The surface this nanobody covers on its target, a MaoC-like domain-containing protein from Alicyclobacillaceae, runs from a hydrophobic helical patch, across several loops, to an exposed strand edge flanked by arginines.

Target sequence: MKRQVEVGMELPELVKGPVTHTDLVKYSGASGDYNPIHTVESFAKAVGLGGVIAHGMLTMAYVGQLLTDYASNDADLVDYGVRFRSMVRPGDTITCKGTIVKVEPSDKGMLAYIQVQALTQNNEVVIKGNATLRFDR

Starting nanobody: DVQLQASGGGSVQAGGSLRLSCVASQNVSRFVLSGWYRQVPGSQRERVALIIGPIPYYAGSVEGRFTISRDNAKNSIYLQMNNLKPEDSAVYYCRAYYRGNYWGQGTQVTVSS

Modelled complex:
Amino acid sequence: MKRQVEVGMELPELVKGPVTHTDLVKYSGASGDYNPIHTVESFAKAVGLGGVIAHGMLTMAYVGQLLTDYASNDADLVDYGVRFRSMVRPGDTITCKGTIVKVEPSDKGMLAYIQVQALTQNNEVVIKGNATLRFDR
Amino acid sequence: DVQLQASGGGSVQAGGSLRLSCVASQNVSRFVLSGWYRQVPGSQRERVALIIGPIPYYAGSVEGRFTISRDNAKNSIYLQMNNLKPEDSAVYYCRAYYRGNYWGQGTQVTVSS
Repeated sequence: MKRQVEVGMELPELVKGPVTHTDLVKYSGASGDYNPIHTVESFAKAVGLGGVIAHGMLTMAYVGQLLTDYASNDADLVDYGVRFRSMVRPGDTITCKGTIVKVEPSDKGMLAYIQVQALTQNNEVVIKGNATLRFDR
Repeated sequence: DVQLQASGGGSVQAGGSLRLSCVASQNVSRFVLSGWYRQVPGSQRERVALIIGPIPYYAGSVEGRFTISRDNAKNSIYLQMNNLKPEDSAVYYCRAYYRGNYWGQGTQVTVSS
């Protein structure tokens, strides 16, 4: 059965977290990003961040998971970009959302253009972005 | 021991554009945090855009209209401001962290309706 993709459809939400300090330590190791703003509380405070912050790429990956979960075996993620608004901190829970804003034909089926965002439990926007999924038939 | 020189302010009509520049006495690639704040008289300084590590962060009020960037060859941090609104009128200050916090002198941006 062909998947129905229409303008105005919302992707199933993805909820991540609460983010832990341990998650940030693990991500530093996995990514090779050892900037102490992500793991050393006293350094992050000295910089003026108020405490450690999550890697921006970790938060982008959460929204990436929203997109790939929605795509499943039916689509490819062919474009994905974000702008960051707020920092994510240990204790935050991140809700990822997406809305289909345009659908058009492609050589192999159709393209769905999706606006995405991620918010904290306080409704603070941490990411806004755009993505394109290509559905084959 | 970092000196920051901000420039590029001025007067512009609503909908216009300005580009702010902040020239640093040190290699900007070494800054853990750098970017722009603004202040209206009688208010506290507010974040506009910061580069923290490799990631730029924007205040919601400017997201989609402003773009922060670094040019390592010119030791400069830029703020491209498009679609300016009267509420963007403020003194803009650049900031950097490198073994301490450093601030540039302000540059005035005035947007008339």

All structures and effects on binding described here are computed, and none has been measured. Numbering is sequential along each chain and follows no antibody scheme.

At the start, binder V32, L33 and Y97 gather around target V47 on the helix, while binder R95 and N101 hydrogen-bond to the backbone there. In CDR2, I52, I55 and Y57 cover target L49, G56, F84, S86 and M87, and binder Y58 pairs with the strand. Framework E63 forms salt bridges with target R83 and R85.

Round 1 tries G53→W/Y57→F/Y58→F in CDR2, and it ranks lower than the start. Glycine only grazes target N35 and I37, and tryptophan finds no lasting partner. The phenylalanine at 57 loses target S86, and the one at 58 loses target R83 but keeps the backbone hydrogen bond to F84. Any of the three mutations could be responsible.

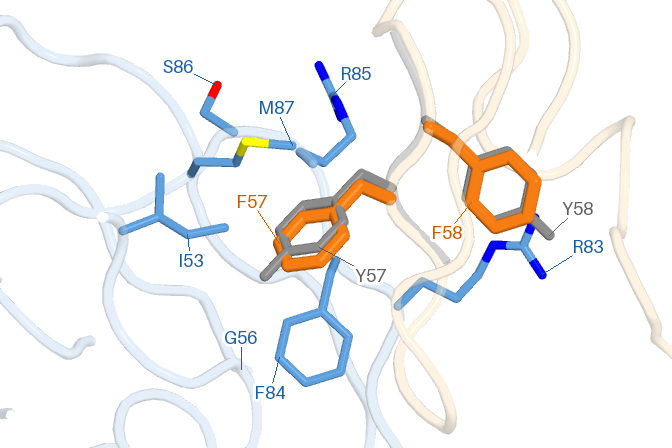
Y57→F/Y58→F near target R83 through M87, with old side chains gray, new ones orange and target residues blue. Each close-up shows one of several predicted models, with close polar atoms joined by dashes; the discussion ignores those that don't recur across predictions.

Round 2, L33→F in CDR1, is a large predicted loss. Leucine rests against target V47, whereas the variant cannot be placed reliably on the target. A rigid ring may be too bulky for this spot.

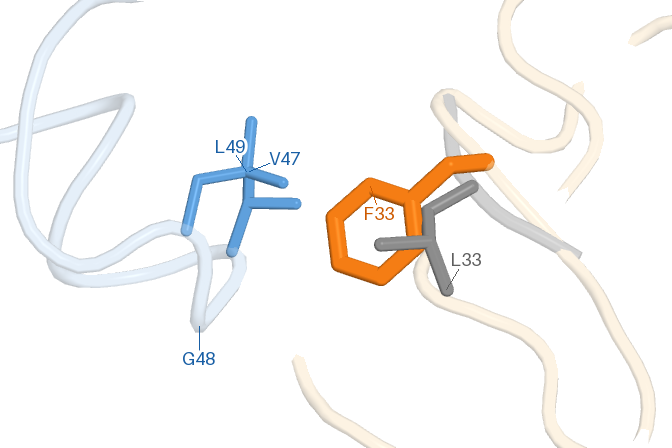
L33→F, overlaid on the earlier pose, beside target V47, G48 and L49.

Round 3 makes Y57→F alone and ranks lower. Both rings lie against target F84, S86 and M87, so the contacts don't explain the drop. Since only the hydroxyl is removed, that polar tip presumably contributes something.

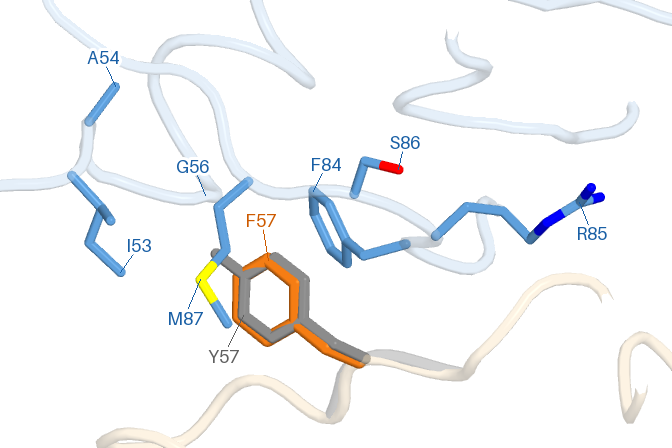
Y57→F with target G56, F84, S86 and M87.

In round 4, Y57→M gives a predicted loss. Methionine keeps tyrosine's partners and adds target R85. Elsewhere, binder L33 reaches target L49 and binder I55 leaves target G56. A flexible chain seems a poor substitute for the hydroxyl-bearing ring, even when it touches the same surface.

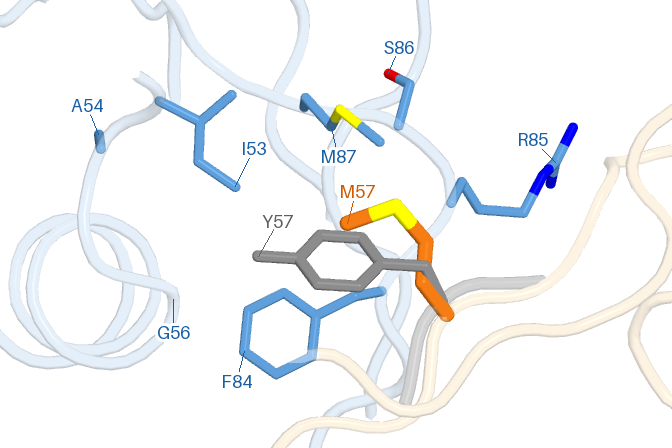
Y57→M with target G56 and F84 through M87.

Round 5 combines I55→S/Y57→W/R95→Y and ranks far lower, with no dependable binding pose. Serine shortens a side chain that sits on target G56 and F84, tryptophan enlarges the ring beside target M87, and tyrosine replaces the arginine bonded to the backbone of target V47. Their effects cannot be separated.

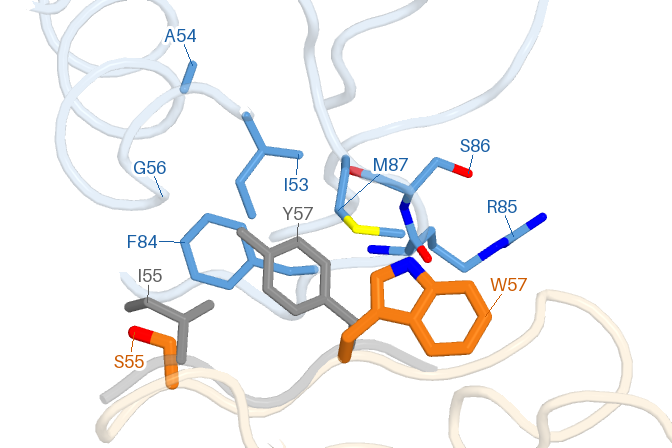
Y57→W/I55→S on the earlier pose, near target G56, F84 and M87.

With Y58→R in round 6, the predicted loss is large. Tyrosine leans on target R83 and shares a backbone hydrogen bond with target F84, but the variant has no settled placement. Arginine could in principle make the same backbone bond, so repulsion from R83 or the loss of ring packing is a likelier cause.

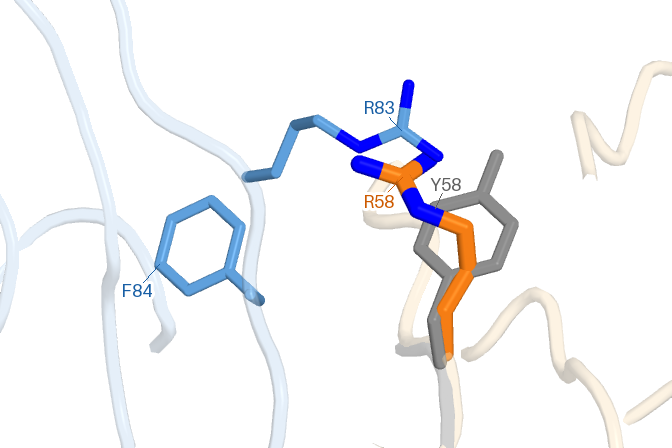
Y58→R superimposed on the earlier pose, next to target R83 and F84.

Round 7 tries V32→E/G53→D/I55→L, which ranks higher and replaces the start as the best design so far. Glutamate keeps valine's contact with target F43 but gives up V47. Aspartate brushes target D33 and N35, and leucine adds target M57 to G56 and F84. Binder I52 also shifts from target L49 to target I37 and I53, while binder L33 picks up L49. The gain may come from this repacking, though no single mutation can claim it.

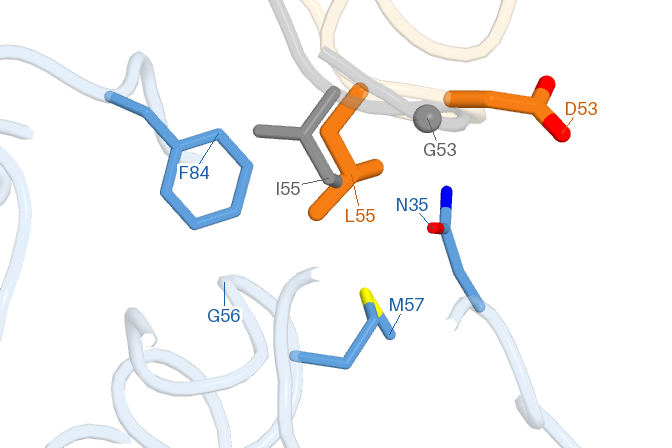
I55→L/G53→D among target N35, G56, M57 and F84.

On that new base, round 8 adds P56→E/Y58→H/Y97→D and ranks far lower. No convincing complex emerges. Beforehand, proline hardly meets target F84, binder Y58 bonds to its backbone, and binder Y97 covers target F43, A46 and V47. Putting a small, charged aspartate on that hydrophobic patch is a plausible cause, although the other mutations may contribute.

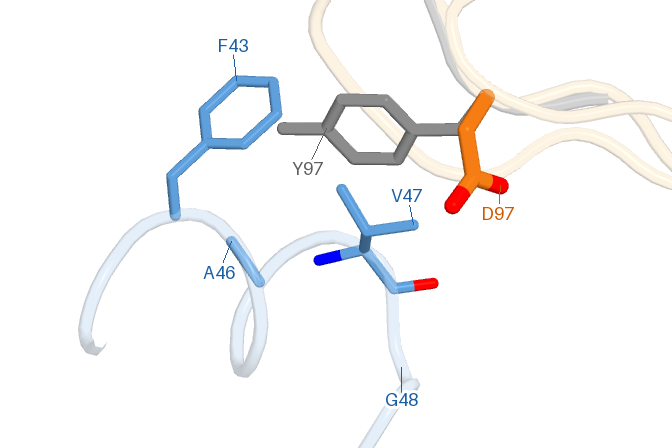
Y97→D placed on the earlier pose, facing target F43, A46 and V47.

Round 9, I52→W/Y57→F/Y58→I, brings a large predicted loss and leaves the pose uncertain. Isoleucine 52 fits among target I37, I53 and M87, where tryptophan may lack room. In the best design so far, binder Y57 also hydrogen-bonds to the backbone of target G56, which a phenylalanine side chain cannot do.

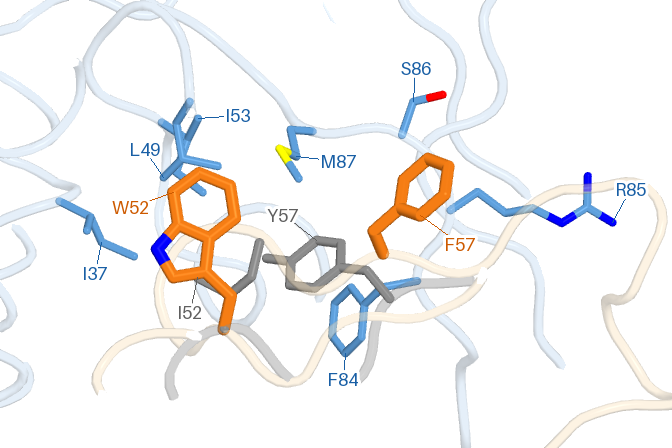
I52→W/Y57→F over the earlier pose, with target I37, I53, F84 and M87.

Round 10 makes E32→V/P54→G/L55→I, a predicted gain that is carried forward. Positions 32 and 55 return to their starting residues: valine recovers target V47, while isoleucine holds F84 but lets go of G56 and M57. Proline 54 only skims target D33, and glycine has no steady contact. Restored hydrophobic packing could help, as could a more flexible backbone next to binder D53.

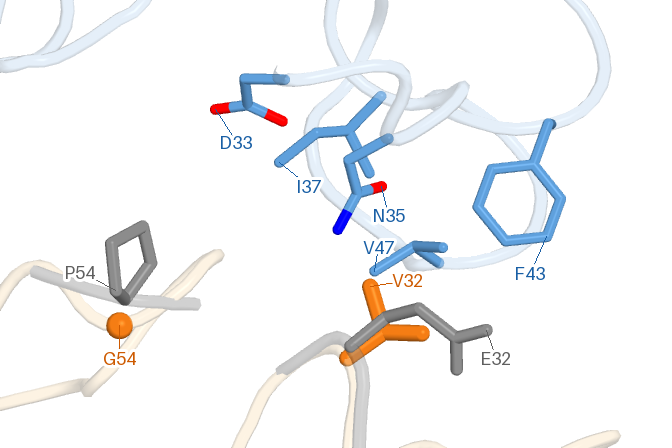
E32→V/P54→G with target D33, N35, F43 and V47.

In round 11, P56→W ranks higher and joins the best design so far. Tryptophan, like proline, makes only glancing contact with target F84, and binder I52 loses target L49. The contacts don't account for this gain, so an effect on the loop's shape is only a guess.

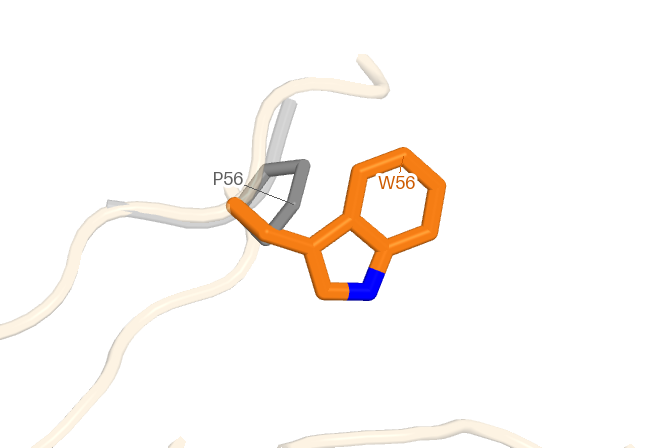
P56→W, with no target residue near enough to draw.

Round 12 tries I52→V/D53→H/A59→E, and the result is a predicted loss. By now binder D53 hydrogen-bonds to target N35 and H38, despite the like charge of nearby target D33. Histidine bonds to D33 and N35 but loses H38. Valine trades target M87 for L49, and glutamate loses alanine's faint contact with target R85. Any benefit from easing the charge repulsion appears to be outweighed.

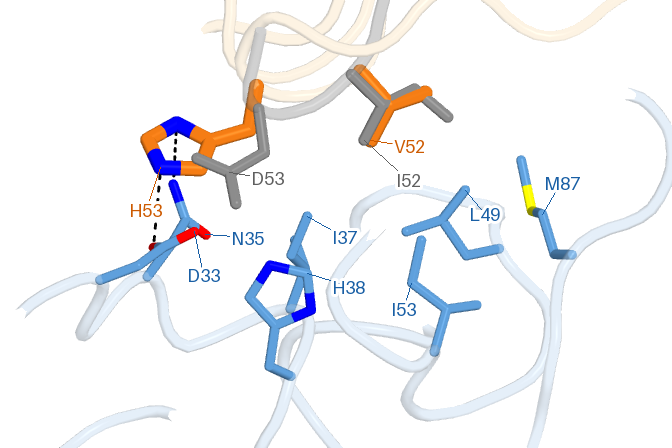
D53→H/I52→V among target D33, N35, H38, L49 and M87.

Round 13 introduces I52→W/A59→Q/N101→R and ranks far lower, without a trustworthy pose. The mutations replace the isoleucine on target M87, the alanine near target R85 and the asparagine bonded to the backbone of target A46. Both designs carrying W52 fare badly, which suggests crowding, but neither isolates it.

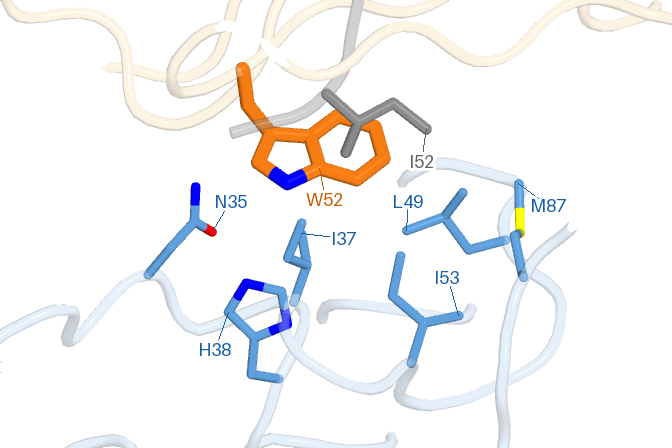
I52→W near target I37, H38, L49 and M87.

Y57→R, in round 14, is a large predicted loss. Tyrosine spans target F84, S86 and M87, while the arginine variant finds no clear way to dock. Taken with the phenylalanine and methionine results, this suggests the site favors a ring and a hydroxyl together.

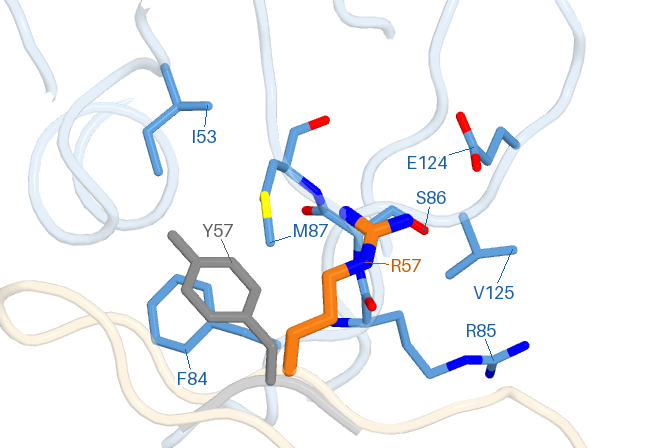
Y57→R set on the earlier pose, beside target F84 through M87.

Round 15 tests D53→Y/A59→S/R95→K, which ranks far lower. Tyrosine lies against target N35 and I37 but lacks aspartate's hydrogen bonds to N35 and H38. Serine stays at the fringe of target R85, lysine preserves the bond to the backbone of target V47, and binder I55 slips off target G56. The missing hydrogen bonds are the most visible explanation, though not a proven one.

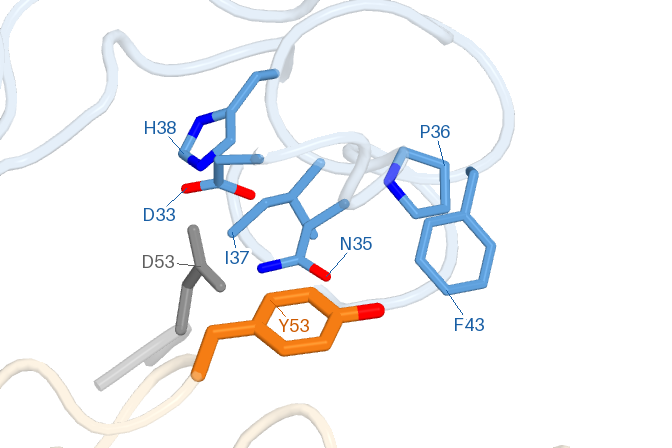
D53→Y with target D33, N35, I37 and H38.

Round 16 makes L33→F/D53→G/Y97→F, for a large predicted loss and no reliable placement. Glycine removes the side chain that bonds to target N35 and H38, and binder Y97 loses its hydroxyl over the helix. L33→F is already damaging alone in round 2, so it may explain much of this drop.

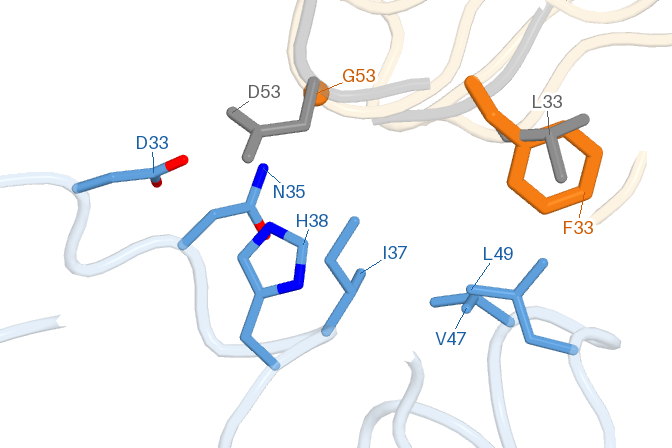
D53→G/L33→F mapped onto the earlier pose, near target N35, H38, V47 and L49.

The best design overall is the one from round 11. It carries G53→D/P54→G/P56→W, ranks far higher than the start and has a confidently predicted interface.

Final nanobody: DVQLQASGGGSVQAGGSLRLSCVASQNVSRFVLSGWYRQVPGSQRERVALIIDGIWYYAGSVEGRFTISRDNAKNSIYLQMNNLKPEDSAVYYCRAYYRGNYWGQGTQVTVSS

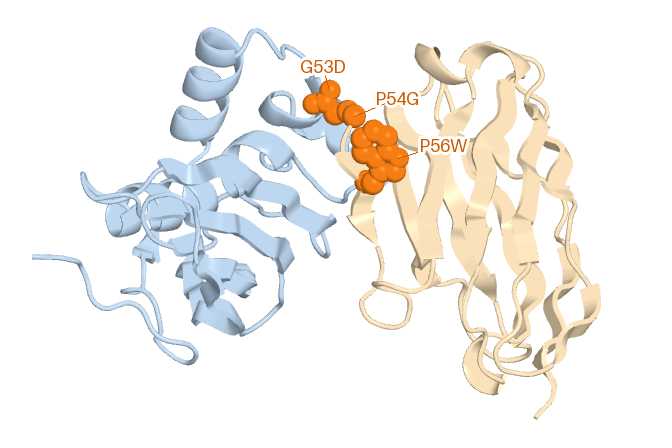
The whole final complex, with the target pale blue, the binder pale orange and side chains that differ from the start as orange spheres.

For this target, the predictions favor hydrophobic cover over the helix, with binder V32, L33 and Y97 on the patch around target F43 and V47. Binder R95 and N101 supply hydrogen bonds to the backbone there, though neither is tested alone. At the strand, the predictions favor tyrosine at binder positions 57 and 58, with branched aliphatic side chains at 52 and 55. The unmutated framework residues R47, E63 and F66 add polar contacts to target R83 and R85.

Between these patches, the preferred CDR2 has an aspartate at 53 bonding to target N35 and H38, a glycine at 54 and a tryptophan at 56, even though the last two hardly touch the target. The clearest things to avoid are phenylalanine at binder position 33, replacing Y57, and arginine at 58. On the weaker evidence of combined mutations, the predictions also disfavor bulky rings at 52 or 53 and a negative charge at 97.